# Designing a nanobody against a Streptomyces cupin protein

The surface this nanobody covers is a patch of beta strands and neighboring loops on a cupin domain-containing protein from Streptomyces. The strands mix hydrophobic side chains with charged ones, and one loop is rich in histidine and proline.

Target sequence: MTASADGPAARARRAAGPVRKFGRPLAEGVTLNDLVLPRAIGKDMPFTLNTAVVEAGAELPLHSHPQHEIWVVSTGRGVLVRGEETFPIGEGDVVLFESGIEHHLTNTGADELRLVSVYWGDTC

Starting nanobody: QVQLVESGGGLVQAGGSLRLSCAASGYNPDTETIGWFRQAPGKEREGVAAMIAKKGKILYADSVKGRFTISRDKGKNTVYLQMDSLKPEDTATYYCAAYHPFYRGDEFIHWGQGTQVTVSS

The predicted pose of the binder on its target:
């Protein structure tokens, strides 16, 4: 088992255990990492946590879903289409997607665009 | 009800070949992406090859491009991973999975049981 390189204090801050993930391709140059929270804190969480990695020049295709979603851009920059709006996003930006709103993201930077996604709500 | 059953794993010498099969029942290629993932001990599970929903565009991880080929037998609902020029770093449990490209949560991804591939040097 790969252990964190962090010292004991860092491990204590993560007392509920590390967040596990697996990556799956969504489109060319786009990977979604599903984050699995440790059993002690994550079993009944009312949301799903992901990260997305969009390679330079790649696009997260236009899509929608009935769930609400928040993105937090952790690195990089891009151009977002949300509904009828088009605007730039970059590191530190927080974006909300209400149920059903279409969205499309293009990485306009030279490096990876990474974001954290919180995704919740009934699928019906 | 999507059910996925992998087969074809085993022990092989470096430079050798294996073909993995995934028998996929209930899988809908119009709405779901199907692909191969692998997980080595102590590492996170990673995508290896995928056939994207609807369009069927094929994607490969950079580490396997040119060596692995994903294909599908339309008549048998079987997805294959042909693995050539195998390297010790390809050693892992290989999983077939079918998943919605944009919906998240356990109900939108279906895993097989996995098959072990061991590449000896």
């Amino acid at each position: 088992m790969t252990a964190s390189a962090d010292g004991p204090a860092a491990r204590a801050r993560r007392a509920a255990g590390p967040v596990r993930k697996f990556g799956r391709p969504l489109a060319e140059g786009v990977t979604l990492n599903d984050l699995v929270l440790p059993r002690a804190i994550g079993k009944d969480m009312p949301f799903t946590l992901n990260t997305a990695v969009v390679e330079a020049g790649a696009e997260l295709p236009l899509h929608s879903h009935p769930q609400h979603e928040i993105w937090v851009v952790s690195t990089g920059r891009g151009v977002l289409v949300r509904g009828e709006e088009t605007f730039p996003i970059g590191e530190g930006d927080v974006v909300l997607f209400e149920s059903g709103i279409e969205h499309h993201l293009t990485n306009t930077g030279a490096d990876e665009l990474r974001l954290v996604s919180v995704y919740w709500g009934d699928t019906c | 009800q999507v059910q996925l059953v992998e087969s074809g794993g085993g022990l092989v010498q470096a430079g050798g070949s294996l073909r993995l099969s995934c028998a996929a029942s209930g899988y809908n290629p119009d709405t779901e992406t199907i692909g191969w993932f692998r997980q080595a001990p102590g590492k996170e599970r990673e995508g290896v090859a995928a056939m994207i929903a609807k369009k069927g565009k094929i994607l490969y991880a950079d580490s396997v491009k040119g060596r692995f080929t994903i294909s599908r037998d339309k008549g048998k609902n079987t997805v294959y991973l042909q693995m050539d020029s195998l390297k010790p770093e390809d050693t892992a449990t290989y999983y077939c999975a079918a998943y919605h490209p944009f919906y998240r949560g356990d109900e939108f991804i279906h895993w097989g049981q996995g098959t072990q591939v061991t590449v000896s040097s």

All structures and outcomes here are computed, not measured. Residues are numbered sequentially along each chain, without an antibody numbering scheme. Each variant is built on the running best and compared with it.

1. Let's talk about Y103Q/G105N. It is predicted to hurt binding. Both positions lie in CDR3, the binder's third binding loop. Tyr103 rests against the target's His65 and Pro66, while Gly105 only grazes target Thr48. The variant has no reliable modelled pose, so the cause stays open.

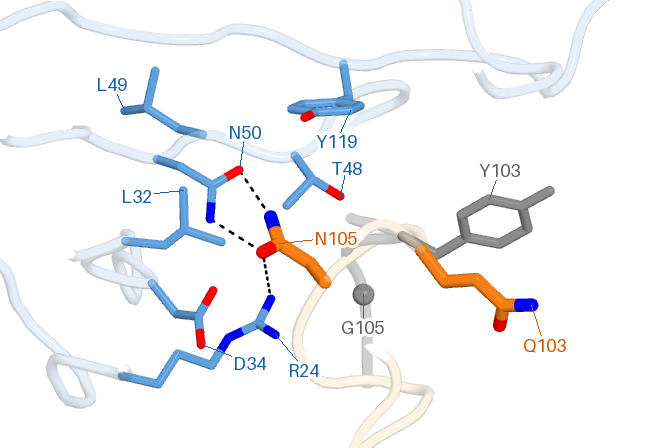
Y103Q/G105N near target Arg24, Thr48 and Tyr119, with old side chains gray, new ones orange and target residues blue. Each close-up shows one of several predicted models, with close polar atoms joined by dashes; the text follows the consensus of the predictions, so the two can differ.

2. When you put Y103Q alone into the binder, predicted affinity falls. Glutamine keeps the backbone hydrogen bond to target Arg24 but loses the packing against His65 and Pro66. In this design, tyrosine's broad ring probably covers that target loop better.

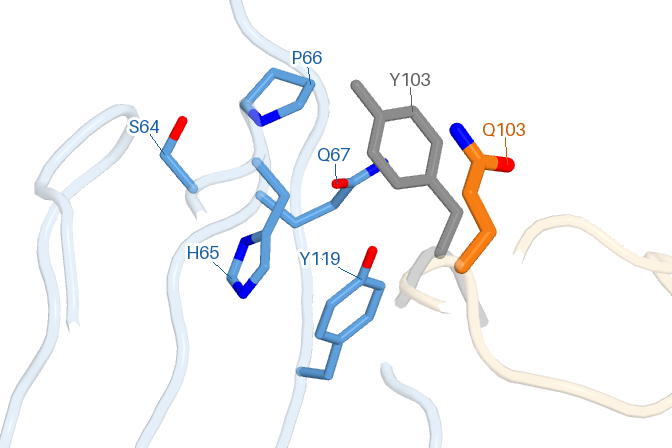
Y103Q beside target His65, Pro66 and Gln67.

3. Swap in L59T/F102P/Y103W and the binder is expected to end up weaker. Leu59, in CDR2, normally touches target Ala27 and Glu28, and Phe102 in CDR3 meets target Leu26, Pro61 and His63. Both change along with Tyr103, and no trustworthy pose shows which change matters.

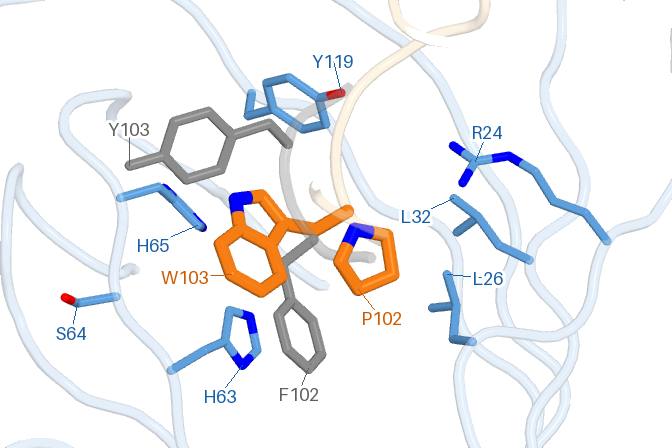
F102P and Y103W with target Leu26, His63 and His65.

4. The binder bearing F102K falls far short of the running best in the prediction. Its placement is uncertain, but a flexible, charged lysine is plausibly a poor substitute for a ring lying against the target's Leu26, Pro61 and His63.

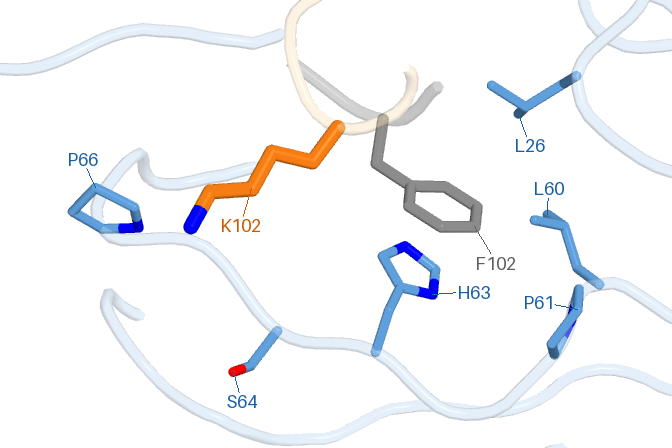
F102K among target Leu26, Pro61 and His63.

5. Now consider F102L/Y103K, which weakens modelled binding. Leu102 reaches only His63 on the target, and Lys103 keeps the backbone bond to target Arg24 without covering His65 or Pro66. Giving up both rings seems to cost more than new hydrogen bonds to target Ser117 and Tyr119 repay.

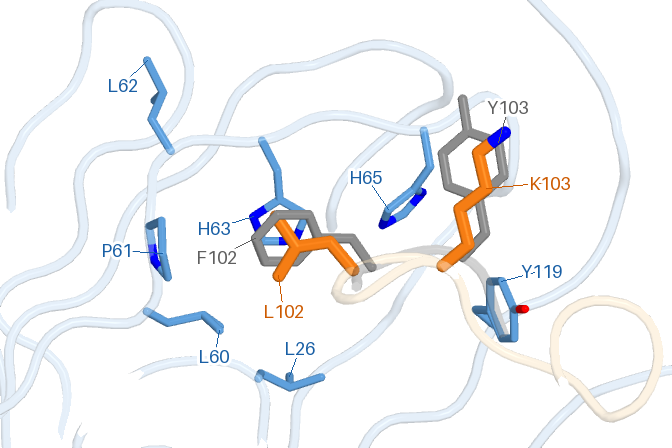
F102L/Y103K near target Leu26, Pro61, His63 and His65.

6. With R104H in the binder, computed affinity drops. Arg104 in CDR3 lies along target Leu32, Thr48 and Tyr119 and forms a salt bridge with Glu69. Histidine retains a hydrogen bond to target Asn50, but loses the bridge, the Thr48 contact and a backbone bond to Tyr119. The binder's His100 and Phe102 also lose contacts, so the problem may be how the whole loop sits.

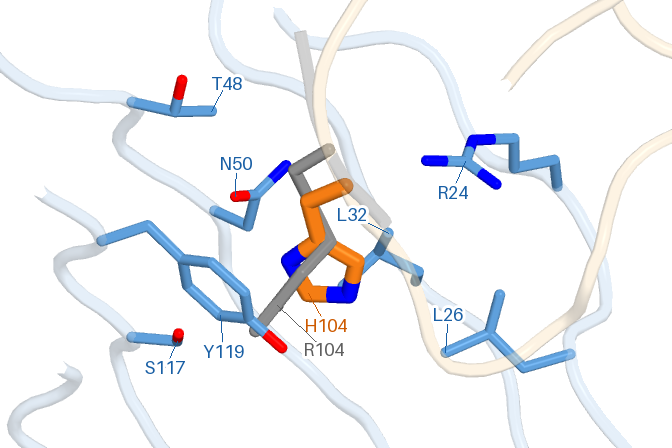
R104H with target Leu32, Thr48, Asn50 and Tyr119.

7. Swap in Y99R/Y103G/G105F and you get a far weaker predicted binder. This removes two CDR3 rings, including Tyr99, which leans on target Arg24 and hydrogen bonds to the backbone of Pro25. It also moves the loop's flexible glycine. No dependable pose emerges to separate these effects.

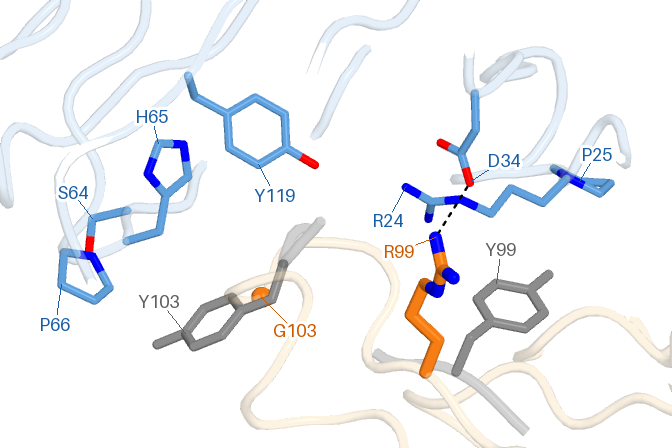
Y99R and Y103G near target Arg24, Pro25, His65 and Pro66.

8. The binder bearing D106I/I109F is predicted to outperform the running best, and both CDR3 mutations carry forward. Asp106 has no stable partner, whereas Ile106 packs against target Phe22 and Asp34. Position 109 moves from target Phe22 to Arg24. Removing a negative charge near Asp34 could help, as could setting a ring against arginine. The whole binder also shifts, breaking its Lys57 salt bridge to target Glu28, so neither mutation can take the credit alone.

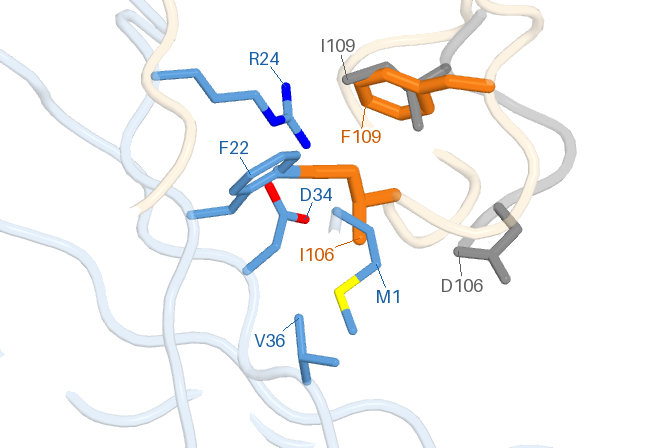
D106I/I109F beside target Phe22, Arg24 and Asp34.

9. Let's look at L59H/G105T. It badly hurts predicted binding. In the running best, Leu59 lies across target Pro25, Leu26 and Ala27, and Gly105 skims target Asp34, Thr48 and Tyr119. Polar histidine may suit the hydrophobic stretch poorly, but with two mutations and no reliable pose, that is a guess.

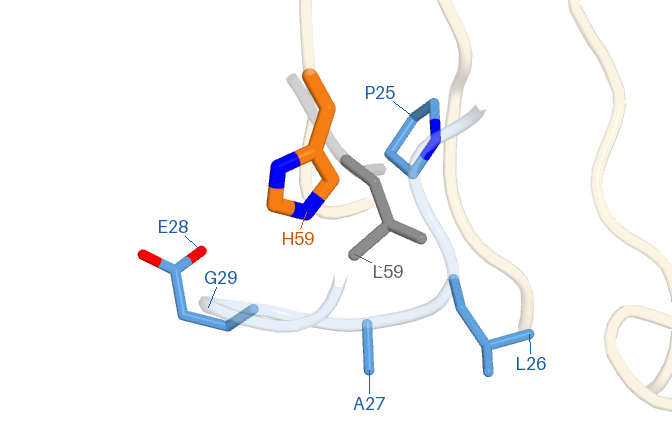
L59H next to target Pro25, Leu26 and Ala27.

10. When you put L59S/Y103E/F109L into the binder, modelled affinity falls. The small Ser59 reaches only target Pro25, Glu103 loses the contact with target His65, and Leu109 touches target Phe22 and Arg24. The binder shifts, breaking the backbone hydrogen bond between its Gly47 and target Gly23. These losses apparently outweigh a restored salt bridge to target Glu28.

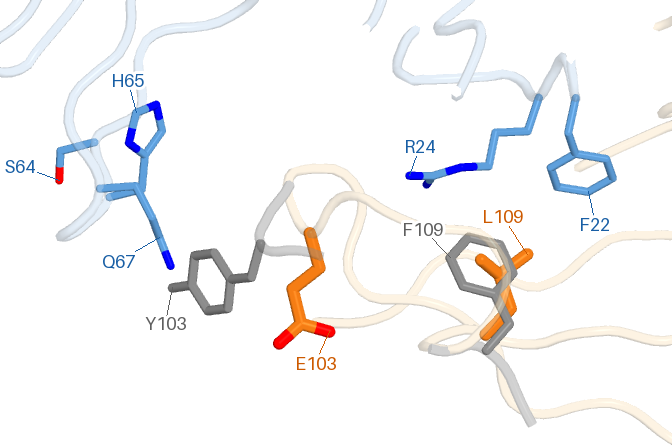
Y103E and F109L with target Phe22, Arg24 and His65.

11. Swap in P101L and the binder ends up stronger in the prediction, becoming the running best. This CDR3 position keeps its backbone bond to target Arg24 and adds packing against Leu26. Nearby, binder Tyr103 regains its backbone bond to Arg24, and Arg104 its salt bridge to target Glu69. Leucine probably adds useful surface while freeing the loop from proline's constraint.

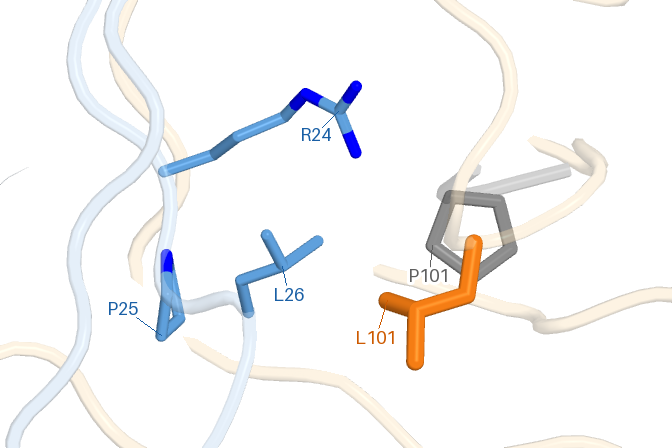
P101L beside target Arg24, Pro25 and Leu26.

12. The binder bearing R104K is computed to perform like the running best, so arginine stays. Lysine preserves the salt bridge with target Glu69 and the packing against Leu32, Asn50 and Tyr119, which may be why so little changes.

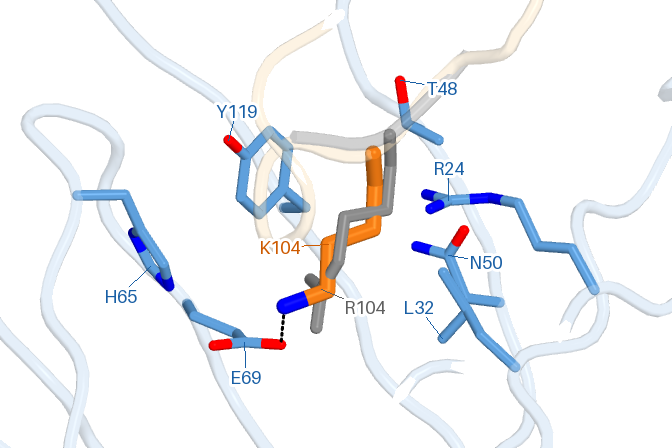
R104K among target Leu32, Asn50, Glu69 and Tyr119.

13. Let's talk about F102L/G105H. It leaves predicted binding about the same and is not kept. Leu102 trades target Leu26 for His65 and a backbone bond to Tyr119, while His105 settles against target Thr48. Binder Tyr103 comes away from target His65 and Pro66, so gains and losses may cancel.

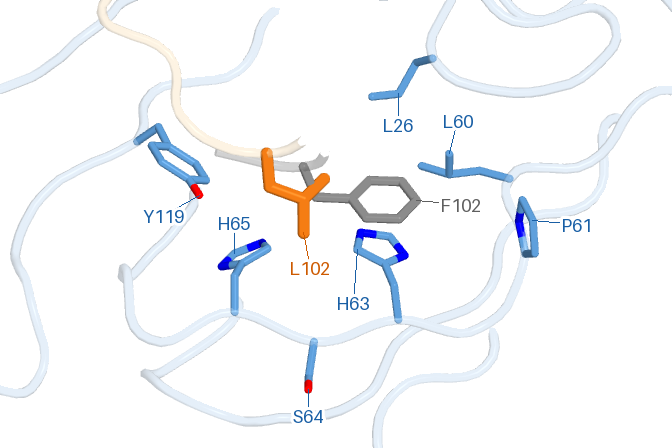
F102L near target Leu26, His63, His65 and Tyr119.

14. Put Y103I/R104P/E107D into the binder and predicted affinity holds, leaving the running best in place. Ile103 makes only glancing contact, and position 107 has no steady partner before or after. Pro104 loses the salt bridge but still packs against target Thr48, Asn50 and Tyr119. In this combination, neither the ring at 103 nor the charge at 104 appears essential.

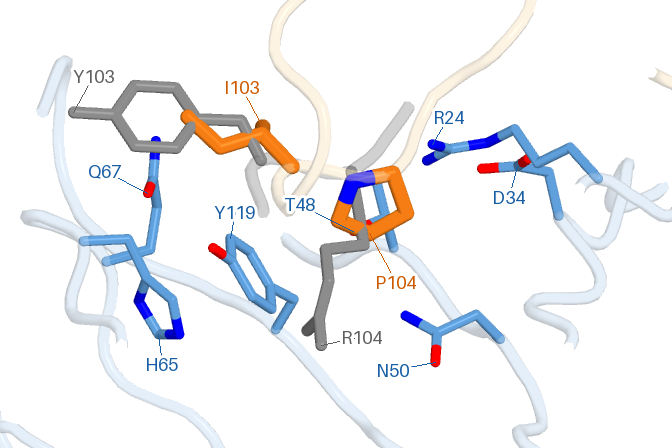
Y103I and R104P with target Thr48, Asn50, His65 and Tyr119.

15. Swap in L59F and the modelled binder ends up far weaker. Phenylalanine still touches target Pro25 and Ala27, but exchanges Leu26 for Glu28. Branched leucine may fit this strand better than a flat ring, though so modest a change in contacts does not explain so large a drop.

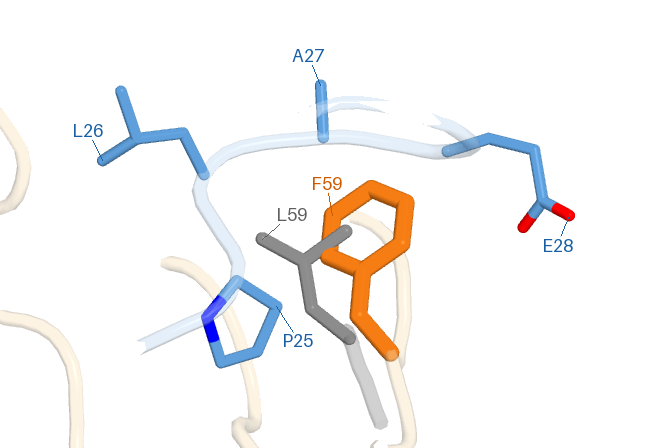
L59F along target Pro25, Leu26, Ala27 and Glu28.

16. The binder bearing L101N/I106T is expected to roughly match the running best, and is not carried forward. Asn101 replaces leucine's packing with hydrogen bonds to target Arg24 and the backbone of Leu26. Thr106 keeps target Phe22 but loses Asp34. The polar contacts may compensate for the lost packing.

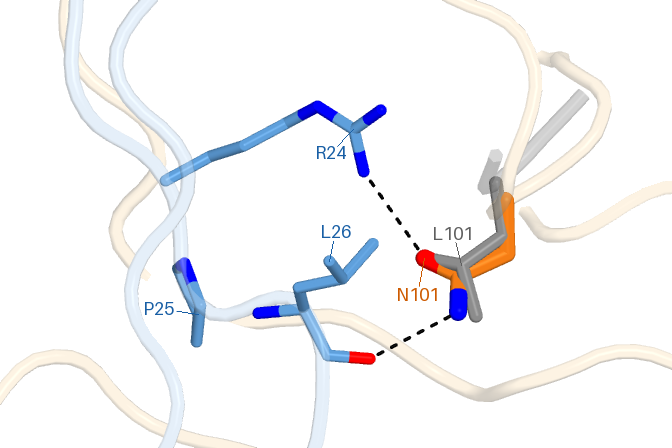
L101N beside target Arg24, Pro25 and Leu26.

17. Now consider F102Y/R104P/F108N. It helps predicted binding and is kept. Tyr102 holds on to target Leu26 and His63 and adds Leu60. Pro104 sits against target Thr48, Gln67 and Tyr119, giving up the Glu69 salt bridge but also removing a positive charge near target Arg24. Position 108 makes no lasting contact either way. Broader packing, less repulsion and a stiffer loop could all contribute, but no variant isolates these mutations.

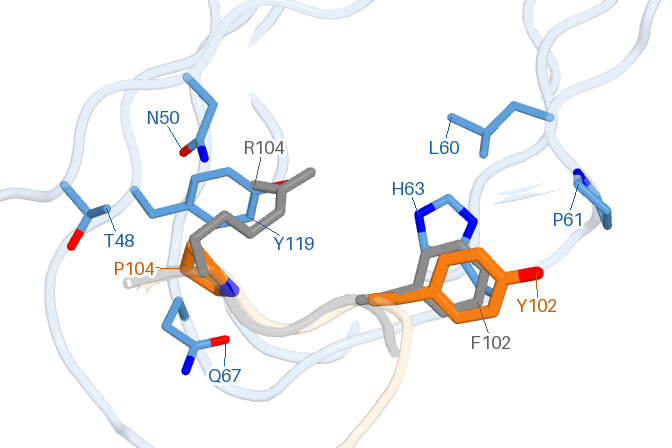
F102Y and R104P with target Thr48, Leu60, His63, Gln67 and Tyr119.

The best design overall is variant 17, which carries P101L/F102Y/R104P/D106I/F108N/I109F. It is predicted to bind far better than the starting nanobody, and its interface is modelled with confidence.

Final sequence: QVQLVESGGGLVQAGGSLRLSCAASGYNPDTETIGWFRQAPGKEREGVAAMIAKKGKILYADSVKGRFTISRDKGKNTVYLQMDSLKPEDTATYYCAAYHLYYPGIENFHWGQGTQVTVSS

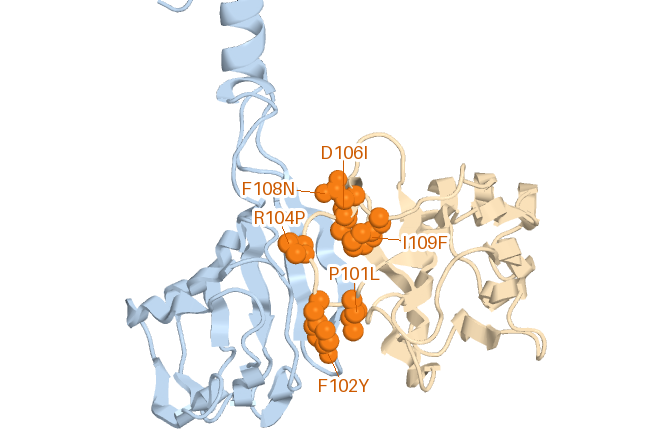
The whole final complex, with the target pale blue, the binder pale orange and side chains that differ from the start as orange spheres.

So what does this target want? The predictions favor a binder that covers the target strand from Phe22 to Ala27. The binder's Leu101 and Tyr103 hold target Arg24 through backbone hydrogen bonds, while its Phe37 and Phe109 pack against the same residue. Binder Ile106 and Arg45 cover target Phe22, and binder Gly47 pairs with the backbone of target Gly23. Leucine is favored at binder position 59, where every variant with a replacement fares worse.

Within CDR3, the predictions favor leucine over proline at 101, an aromatic ring at 102, tyrosine at 103, and hydrophobic side chains at 106 and 109, although some combinations tolerate alternatives. Position 104 appears to need a good fit near target Tyr119 more than a charge: arginine and lysine serve, as does proline alongside other mutations. The clearest things to avoid are phenylalanine at 59, lysine at 102, glutamine at 103 and histidine at 104, each of which lowers predicted binding on its own.